# Fitting a minibinder to a hydrophobic helix on an oxidoreductase

A phenylalanine juts from a target helix at the heart of this site, surrounded by leucines, with an arginine one turn away. The target is a PPOX class F420-dependent oxidoreductase from Chloroflexota, and its partner is a 79-residue minibinder. All structures here are computed, and every effect on binding is a prediction that no experiment has checked.

Target sequence: MSQHTVPTSIQELCMRSGCSHTVLLTSFRRDGRGIGTPVGMMSIDNKLYFMTSTSTWKAKRIAHTPHVQLALCTYQGKVLGPAVDGTALRLMGAKAKQARKWICVGLFGFLMNLFYILRYPGDKTAIYEVSLQSY

Starting binder sequence: SEERRRLLQKLSNLVNMGKRALKEKKGYEELIAKIAEAISELESYLRKNPGDKDMRRKLGALIAMKRIFEIFLARQRAQ

Predicted starting complex, target first:
Amino acid sequence: MSQHTVPTSIQELCMRSGCSHTVLLTSFRRDGRGIGTPVGMMSIDNKLYFMTSTSTWKAKRIAHTPHVQLALCTYQGKVLGPAVDGTALRLMGAKAKQARKWICVGLFGFLMNLFYILRYPGDKTAIYEVSLQSY
Amino acid sequence: SEERRRLLQKLSNLVNMGKRALKEKKGYEELIAKIAEAISELESYLRKNPGDKDMRRKLGALIAMKRIFEIFLARQRAQ
Repeated sequence: MSQHTVPTSIQELCMRSGCSHTVLLTSFRRDGRGIGTPVGMMSIDNKLYFMTSTSTWKAKRIAHTPHVQLALCTYQGKVLGPAVDGTALRLMGAKAKQARKWICVGLFGFLMNLFYILRYPGDKTAIYEVSLQSY
Repeated sequence: SEERRRLLQKLSNLVNMGKRALKEKKGYEELIAKIAEAISELESYLRKNPGDKDMRRKLGALIAMKRIFEIFLARQRAQ
């Protein structure tokens, strides 16, 4: 069955395995202030996957506060739906390698990975799995 | 180094140009030419700095990026 409609919520995105969308990822400073950054995320089996450089502030914030908020957004960061809570877990080893393959699928995904390589230090990639808060 | 910093800035500018070209679906020829220029400069840098693994990885990425935009240009001309 073909999925022609754009997801309208993070929950809907998560239910569409193999679907990707730009997500406003809010990560938190130690003082509790949230900072939102647009990030491309891939949905696989009710989890969301993304990568970023370990040198970014979002990676540093997640390292000490893994609680995040997620909202669908445009590429420019205009919020398109409600925020939901989740937990970002940094993947290591084989799990990280597999998730990177999911994130970088297709010619467009491969090109986005090349842009990433050109912009950030090469050996400092963090791969994350985001689980939505249950309830 | 000053040369390395200048090259990194040029690479960042190419990413911006690439993203704009994708959004606007034009400017591929100019982008391809600029990427080729950057490839030549990065090759010269790496001959002088052969142990710079990060910049070598970026050279590979530039080469691949150029190939992809050449494909996009060819598809556009076939329409």

The binder presents helices 1 and 3. Helix 1 lies against target Phe115 and hydrogen-bonds to Arg119, while helix 3 follows the target from Leu107 to the loop at Gly122. Each candidate is made from, and compared with, the best design so far, called the template.

## 1. Binder position 23

The candidate has phenylalanine in place of Lys23, a helix 1 residue that only grazes target Gln76. It ranks far higher than the starting design and becomes the template.

The new ring packs against target Tyr75 and Phe108, and neighboring binder Glu24 gains a hydrogen bond to Tyr75. This aromatic cluster probably outweighs what is lost: binder Leu22 leaves target Phe115, and binder Arg57 gives up its hydrogen bond to target Gly122.

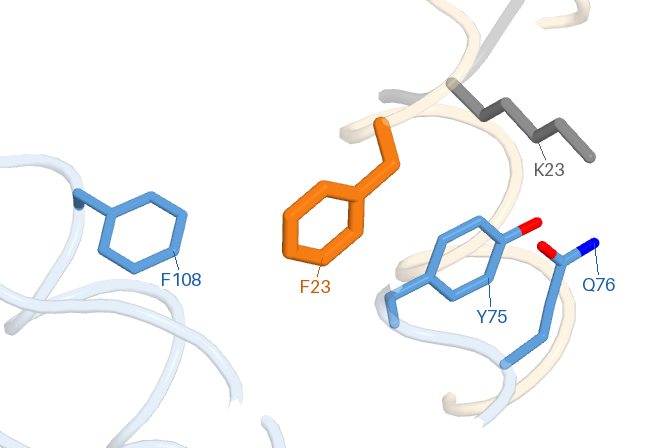
Phenylalanine (new, orange) in place of Lys23 (old, gray), with target Tyr75, Gln76 and Phe108 in blue. Only one of the repeated predictions is pictured each time, with dashes for its possible hydrogen bonds; only those that persist from model to model count as bonds in the text.

## 2. Binder position 61

Glycine in place of Ala61 removes a helix 3 methyl group that rests on target Ile117 and Leu118. The mutation is expected to hurt badly and is dropped.

Glycine merely brushes target Leu114 and Leu118, and binder Leu11 also loses Leu118. The methyl likely fills a small space, and glycine's flexibility may loosen the helix as well.

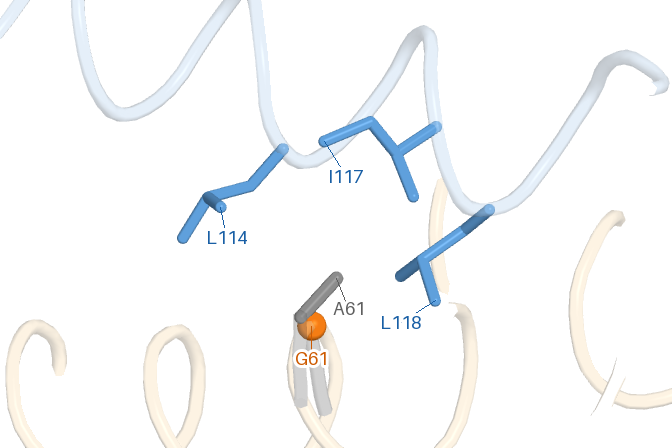
Glycine in place of Ala61, with target Leu114, Ile117 and Leu118.

## 3. Binder position 58

Binder Lys58 hydrogen-bonds to the backbone of target Ile117 and Tyr120 while lying against Ile117 and Leu118. With isoleucine in place of Lys58, the candidate ranks far lower, so lysine stays.

Isoleucine touches only target Pro121, and on helix 1, binder Leu11, Phe23 and Glu24 all lose contacts. Lysine's amine can satisfy exposed carbonyls where the target helix ends, and the lack of such a donor probably explains the decline.

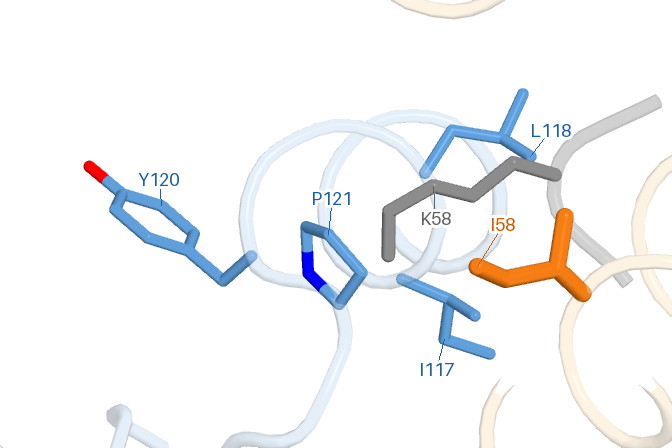
Isoleucine in place of Lys58, with target Ile117, Leu118, Tyr120 and Pro121.

## 4. Binder position 69

Tyrosine in place of Phe69 adds a hydroxyl to a helix 3 ring seated on target Leu111 and Phe115. This candidate ranks much lower and is set aside.

Tyrosine keeps Leu111 but loses Phe115. Binder Phe23 also parts from target Phe108, and binder Glu24 from target Tyr75. The hydroxyl may fit poorly in these nonpolar surroundings, shifting the binder.

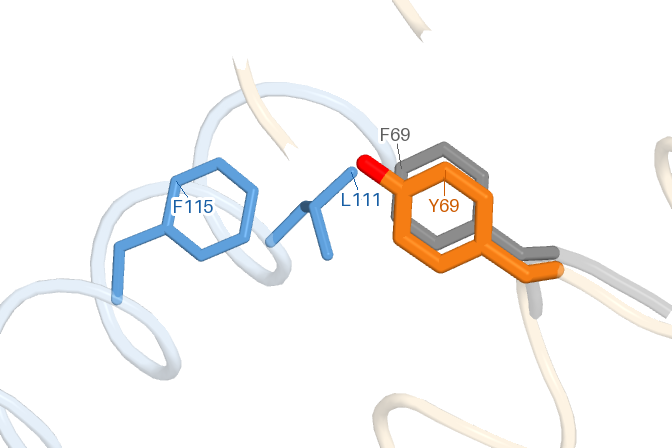
Tyrosine in place of Phe69, beside target Leu111 and Phe115.

## 5. Binder positions 19 and 23

Here glutamate appears both in place of Lys19 and in place of Phe23. The lysine touches target Phe115 near the like charge of Arg119, and the phenylalanine meets target Tyr75 and Phe108. The pair ranks lower, leaving the template unchanged.

Glu19 forms a salt bridge with target Arg119 and contacts Tyr75 and Phe115. Glu23 lies against target Thr74 and Tyr75, hydrogen-bonding to the latter's backbone. Losing the aromatic cluster and the hydrogen bonds from binder Ser12 and Glu24 may cost more than these gains supply, although neither mutation is tested alone.

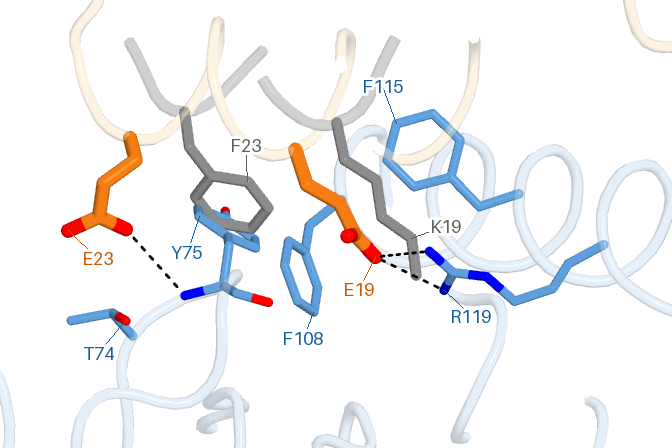
Glutamates in place of Lys19 and Phe23, with target Thr74, Tyr75, Phe108, Phe115 and Arg119.

## 6. Binder position 72

Aspartate in place of Phe72 replaces a ring late in helix 3 that touches target Leu107 and Leu111. The ranking is essentially unchanged, and the template keeps phenylalanine.

Aspartate finds no lasting partner, so the ring's contacts seem dispensable, perhaps because binder Ile68 also covers both leucines.

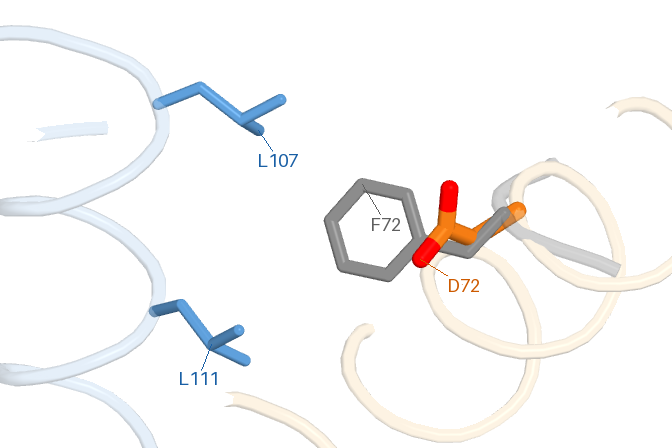
Aspartate in place of Phe72, with target Leu107 and Leu111.

## 7. Binder position 24

This candidate carries methionine in place of Glu24, whose carboxylate hydrogen-bonds to target Tyr75. The change is expected to hurt greatly and is not kept.

Methionine makes no stable contact. Binder Leu22 and Phe23 both lose target Phe108, with Leu22 returning to target Phe115. The glutamate's hydrogen bond plausibly holds this end of helix 1 in position for packing.

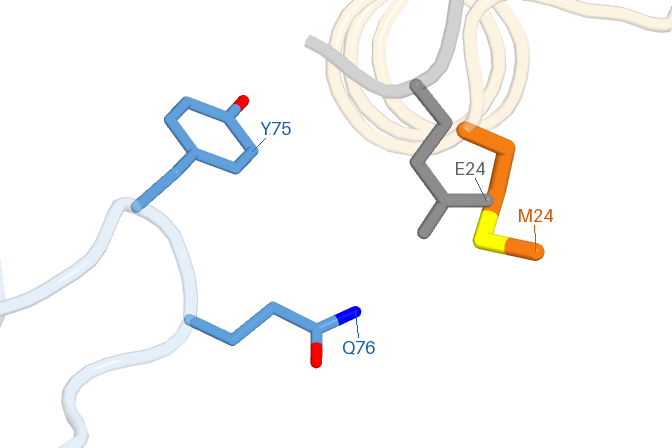
Methionine in place of Glu24, with target Tyr75 and Gln76.

## 8. Binder position 18

Alanine in place of Gly18 adds a methyl where helix 1 scarcely reaches target Phe115. The result ranks far lower, and glycine remains.

Alanine does pack against Phe115, as does binder Leu22, but target Phe108 loses binder Leu22 and Phe23, and the hydrogen bond from binder Glu24 disappears. Although alanine generally favors helices, here it may act as a wedge at a point of close approach.

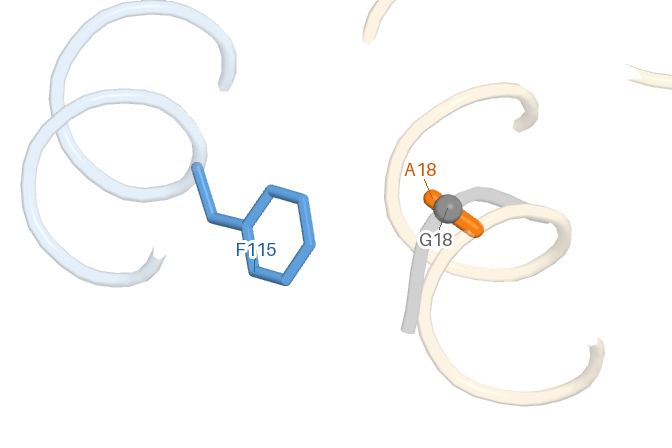
Alanine in place of Gly18, beside target Phe115.

## 9. Binder positions 15 and 58

Tyrosine in place of Val15 comes with tryptophan in place of Lys58. The valine contacts target Phe115, Leu118 and Arg119, while the lysine bonds to the backbone at the end of that helix. Together the mutations rank far lower, and both are discarded.

The model gives no reliable placement for this binder, so contacts cannot explain the result. Loss of the lysine's hydrogen bonds would fit candidate 3, but the tyrosine may also contribute.

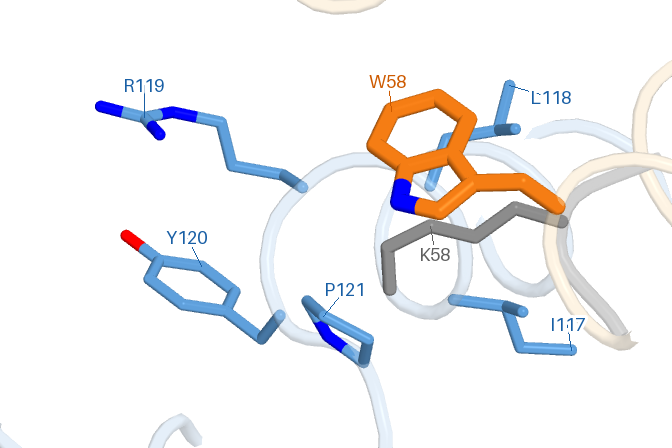
Tryptophan in place of Lys58, with target Ile117, Leu118, Arg119, Tyr120 and Pro121.

## 10. Binder position 54

Arginine in place of Asp54 reverses the charge of a helix 3 residue that hydrogen-bonds to the backbone of target Gly122. It is expected to hurt severely, so aspartate is retained.

Arginine forms a salt bridge with target Asp123. Binder Lys58 gains a backbone hydrogen bond to target Leu118 but stops packing against Ile117. A salt bridge on a long, flexible side chain may secure this loop less well than aspartate's short link to the backbone.

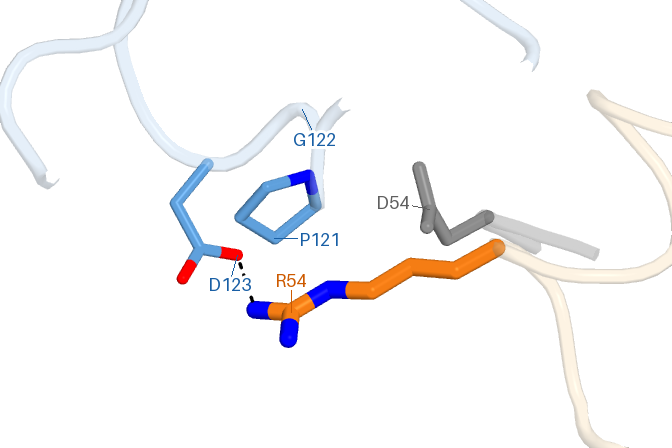
Arginine in place of Asp54, with target Pro121, Gly122 and Asp123.

## 11. Binder positions 16 and 24

The mutations are glutamine in place of Asn16 and leucine in place of Glu24. The old side chains hydrogen-bond to target Arg119 and Tyr75, respectively. This combination ranks much lower, and the template stands.

Glutamine only skims Arg119, leucine has no steady partner, and binder Leu22 and Phe23 again leave target Phe108. The resemblance to candidate 7 suggests that losing Glu24 could suffice, while the glutamine's own effect stays unknown.

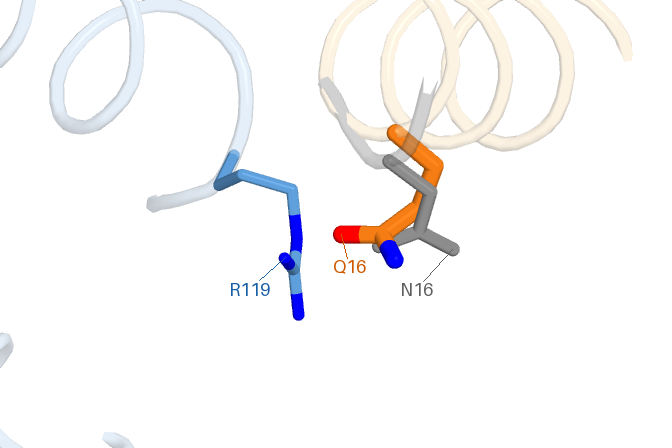
Glutamine in place of Asn16, beside target Arg119.

## 12. Binder positions 15 and 64

Tryptophan in place of Val15 is paired with proline in place of Ala64. The valine sits against target Phe115, Leu118 and Arg119, and the alanine against target Leu114. The candidate ranks higher, and both mutations enter the template.

Trp15 contacts Phe115 and Arg119, and Pro64 keeps Leu114. Binder Glu24 adds packing with target Tyr75, binder Ala61 reaches Leu114, and binder Lys58 gains a hydrogen bond to the Leu118 backbone. Meanwhile, binder Ser12 and Asn16 lose their bonds to Arg119, and binder Leu11 leaves Leu118. The broad indole, a proline-induced bend in helix 3, or both may reseat the binder more snugly; their contributions cannot be separated.

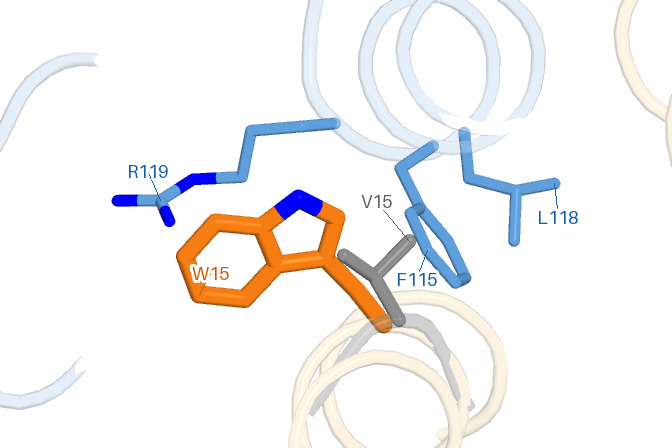
Tryptophan in place of Val15, with target Phe115, Leu118 and Arg119.

## 13. Binder position 23

Methionine in place of Phe23 puts a flexible nonpolar chain where a ring meets target Tyr75 and Phe108. It ranks far lower than the new template and is dropped.

Methionine touches target Tyr75 and Gln76 but misses Phe108. Binder Leu22 loses Phe108 too, and binder Glu24 separates from Tyr75. Hydrophobicity alone seems insufficient, and the flat ring probably organizes this patch.

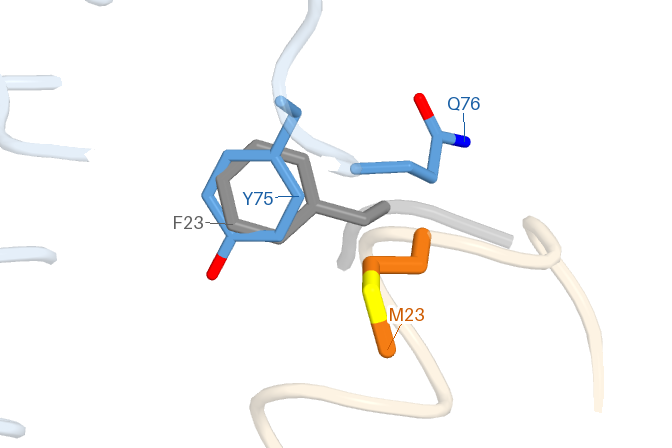
Methionine in place of Phe23, with target Tyr75 and Gln76 and the old binder overlaid on the new pose.

## 14. Binder position 61

Binder Ala61 now lies against target Leu114 and Ile117. Tryptophan in place of Ala61 is expected to hurt a great deal, so alanine stays.

No dependable pose emerges from which to read new contacts. The indole is probably too large, which, alongside the glycine result, suggests a space suited to a methyl group.

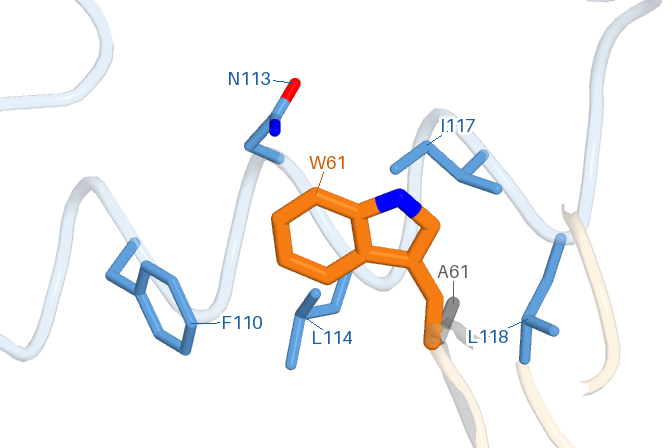
Tryptophan in place of Ala61, overlaid on the earlier design's pose, with target Phe110, Asn113, Leu114, Ile117 and Leu118.

## 15. Binder position 68

Phenylalanine in place of Ile68 enlarges a helix 3 side chain nestled among target Leu107, Phe110 and Leu111. The candidate ranks much lower and is not carried forward.

The ring keeps both leucines but misses Phe110. Binder Phe23 loses target Tyr75 and Phe108, and binder Leu22 also loses Phe108. Extra bulk on helix 3 may lever helix 1 away from its aromatic partners.

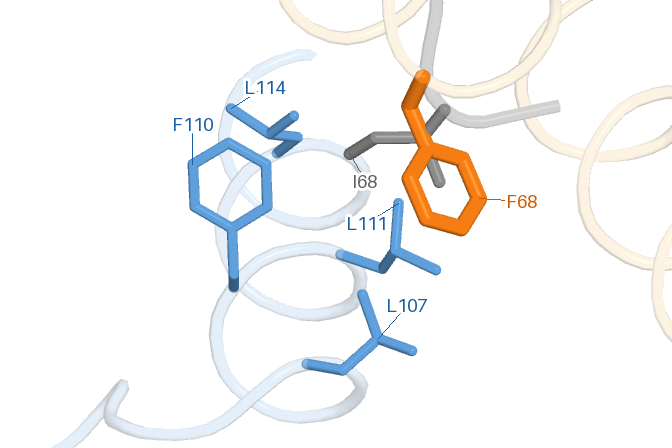
Phenylalanine in place of Ile68, with target Leu107, Phe110, Leu111 and Leu114.

## 16. Binder positions 12 and 19

Aspartate in place of Ser12 accompanies alanine in place of Lys19. In the template, the serine has no persistent contact and the lysine rests on target Phe115. The pair is expected to hurt, and neither mutation is adopted.

Asp12 makes a salt bridge with target Arg119, and binder Trp15 gains a hydrogen bond to the Phe115 backbone. However, Ala19 hardly reaches target Tyr75 or Phe115, and binder Leu22 loses target Phe108. Lost packing may outweigh the polar gains, though either mutation could be responsible.

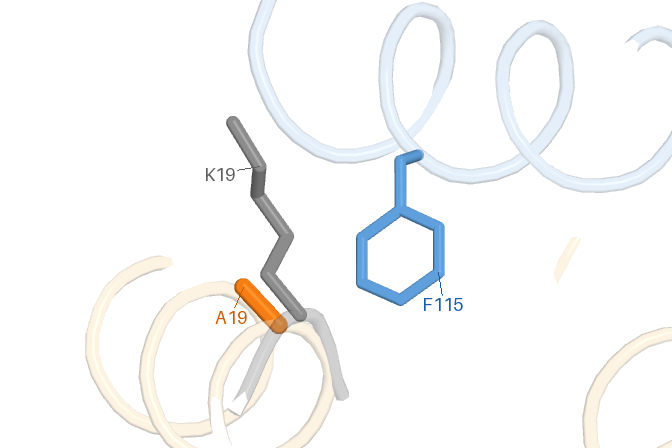
Alanine in place of Lys19, beside target Phe115.

## What this target wants from a binder

The best design overall is candidate 12, with tryptophan in place of Val15, phenylalanine in place of Lys23 and proline in place of Ala64. It ranks far higher than the start, and its interface is predicted with confidence.

Final binder sequence: SEERRRLLQKLSNLWNMGKRALFEKKGYEELIAKIAEAISELESYLRKNPGDKDMRRKLGALIPMKRIFEIFLARQRAQ

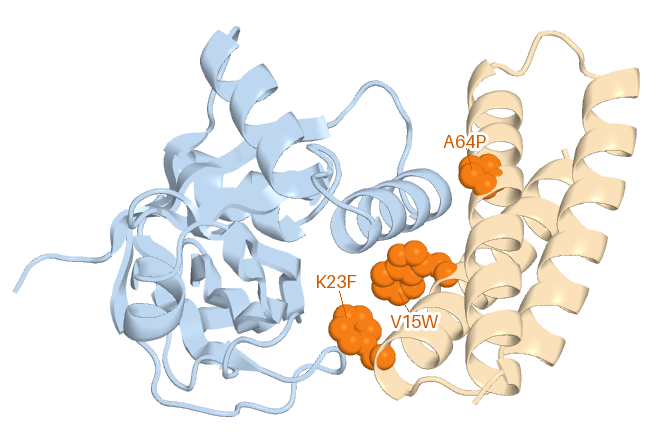
The whole final complex, with the target pale blue, the binder pale orange and side chains that differ from the start as orange spheres.

The predictions favor a closely fitted nonpolar face with polar anchors at both ends. At one end, binder position 23 calls for an aromatic ring against target Tyr75 and Phe108, supported by a hydrogen-bonding glutamate at 24. At the other, binder Asp54 and Lys58 supply an acceptor and a donor for the target backbone.

Between these anchors, the models prefer a binder with glycine at 18, alanine at 61, isoleucine at 68 and phenylalanine at 69. Trp15 and Pro64 are supported only as a pair, while position 72 tolerates aspartate.

The predictions argue against adding bulk or a hydroxyl at the snug positions 18, 61, 68 and 69, and against trading packing or backbone hydrogen bonds for salt bridges. They also warn against local gains that pull binder Leu22, Phe23 and Glu24 away from target Tyr75 and Phe108.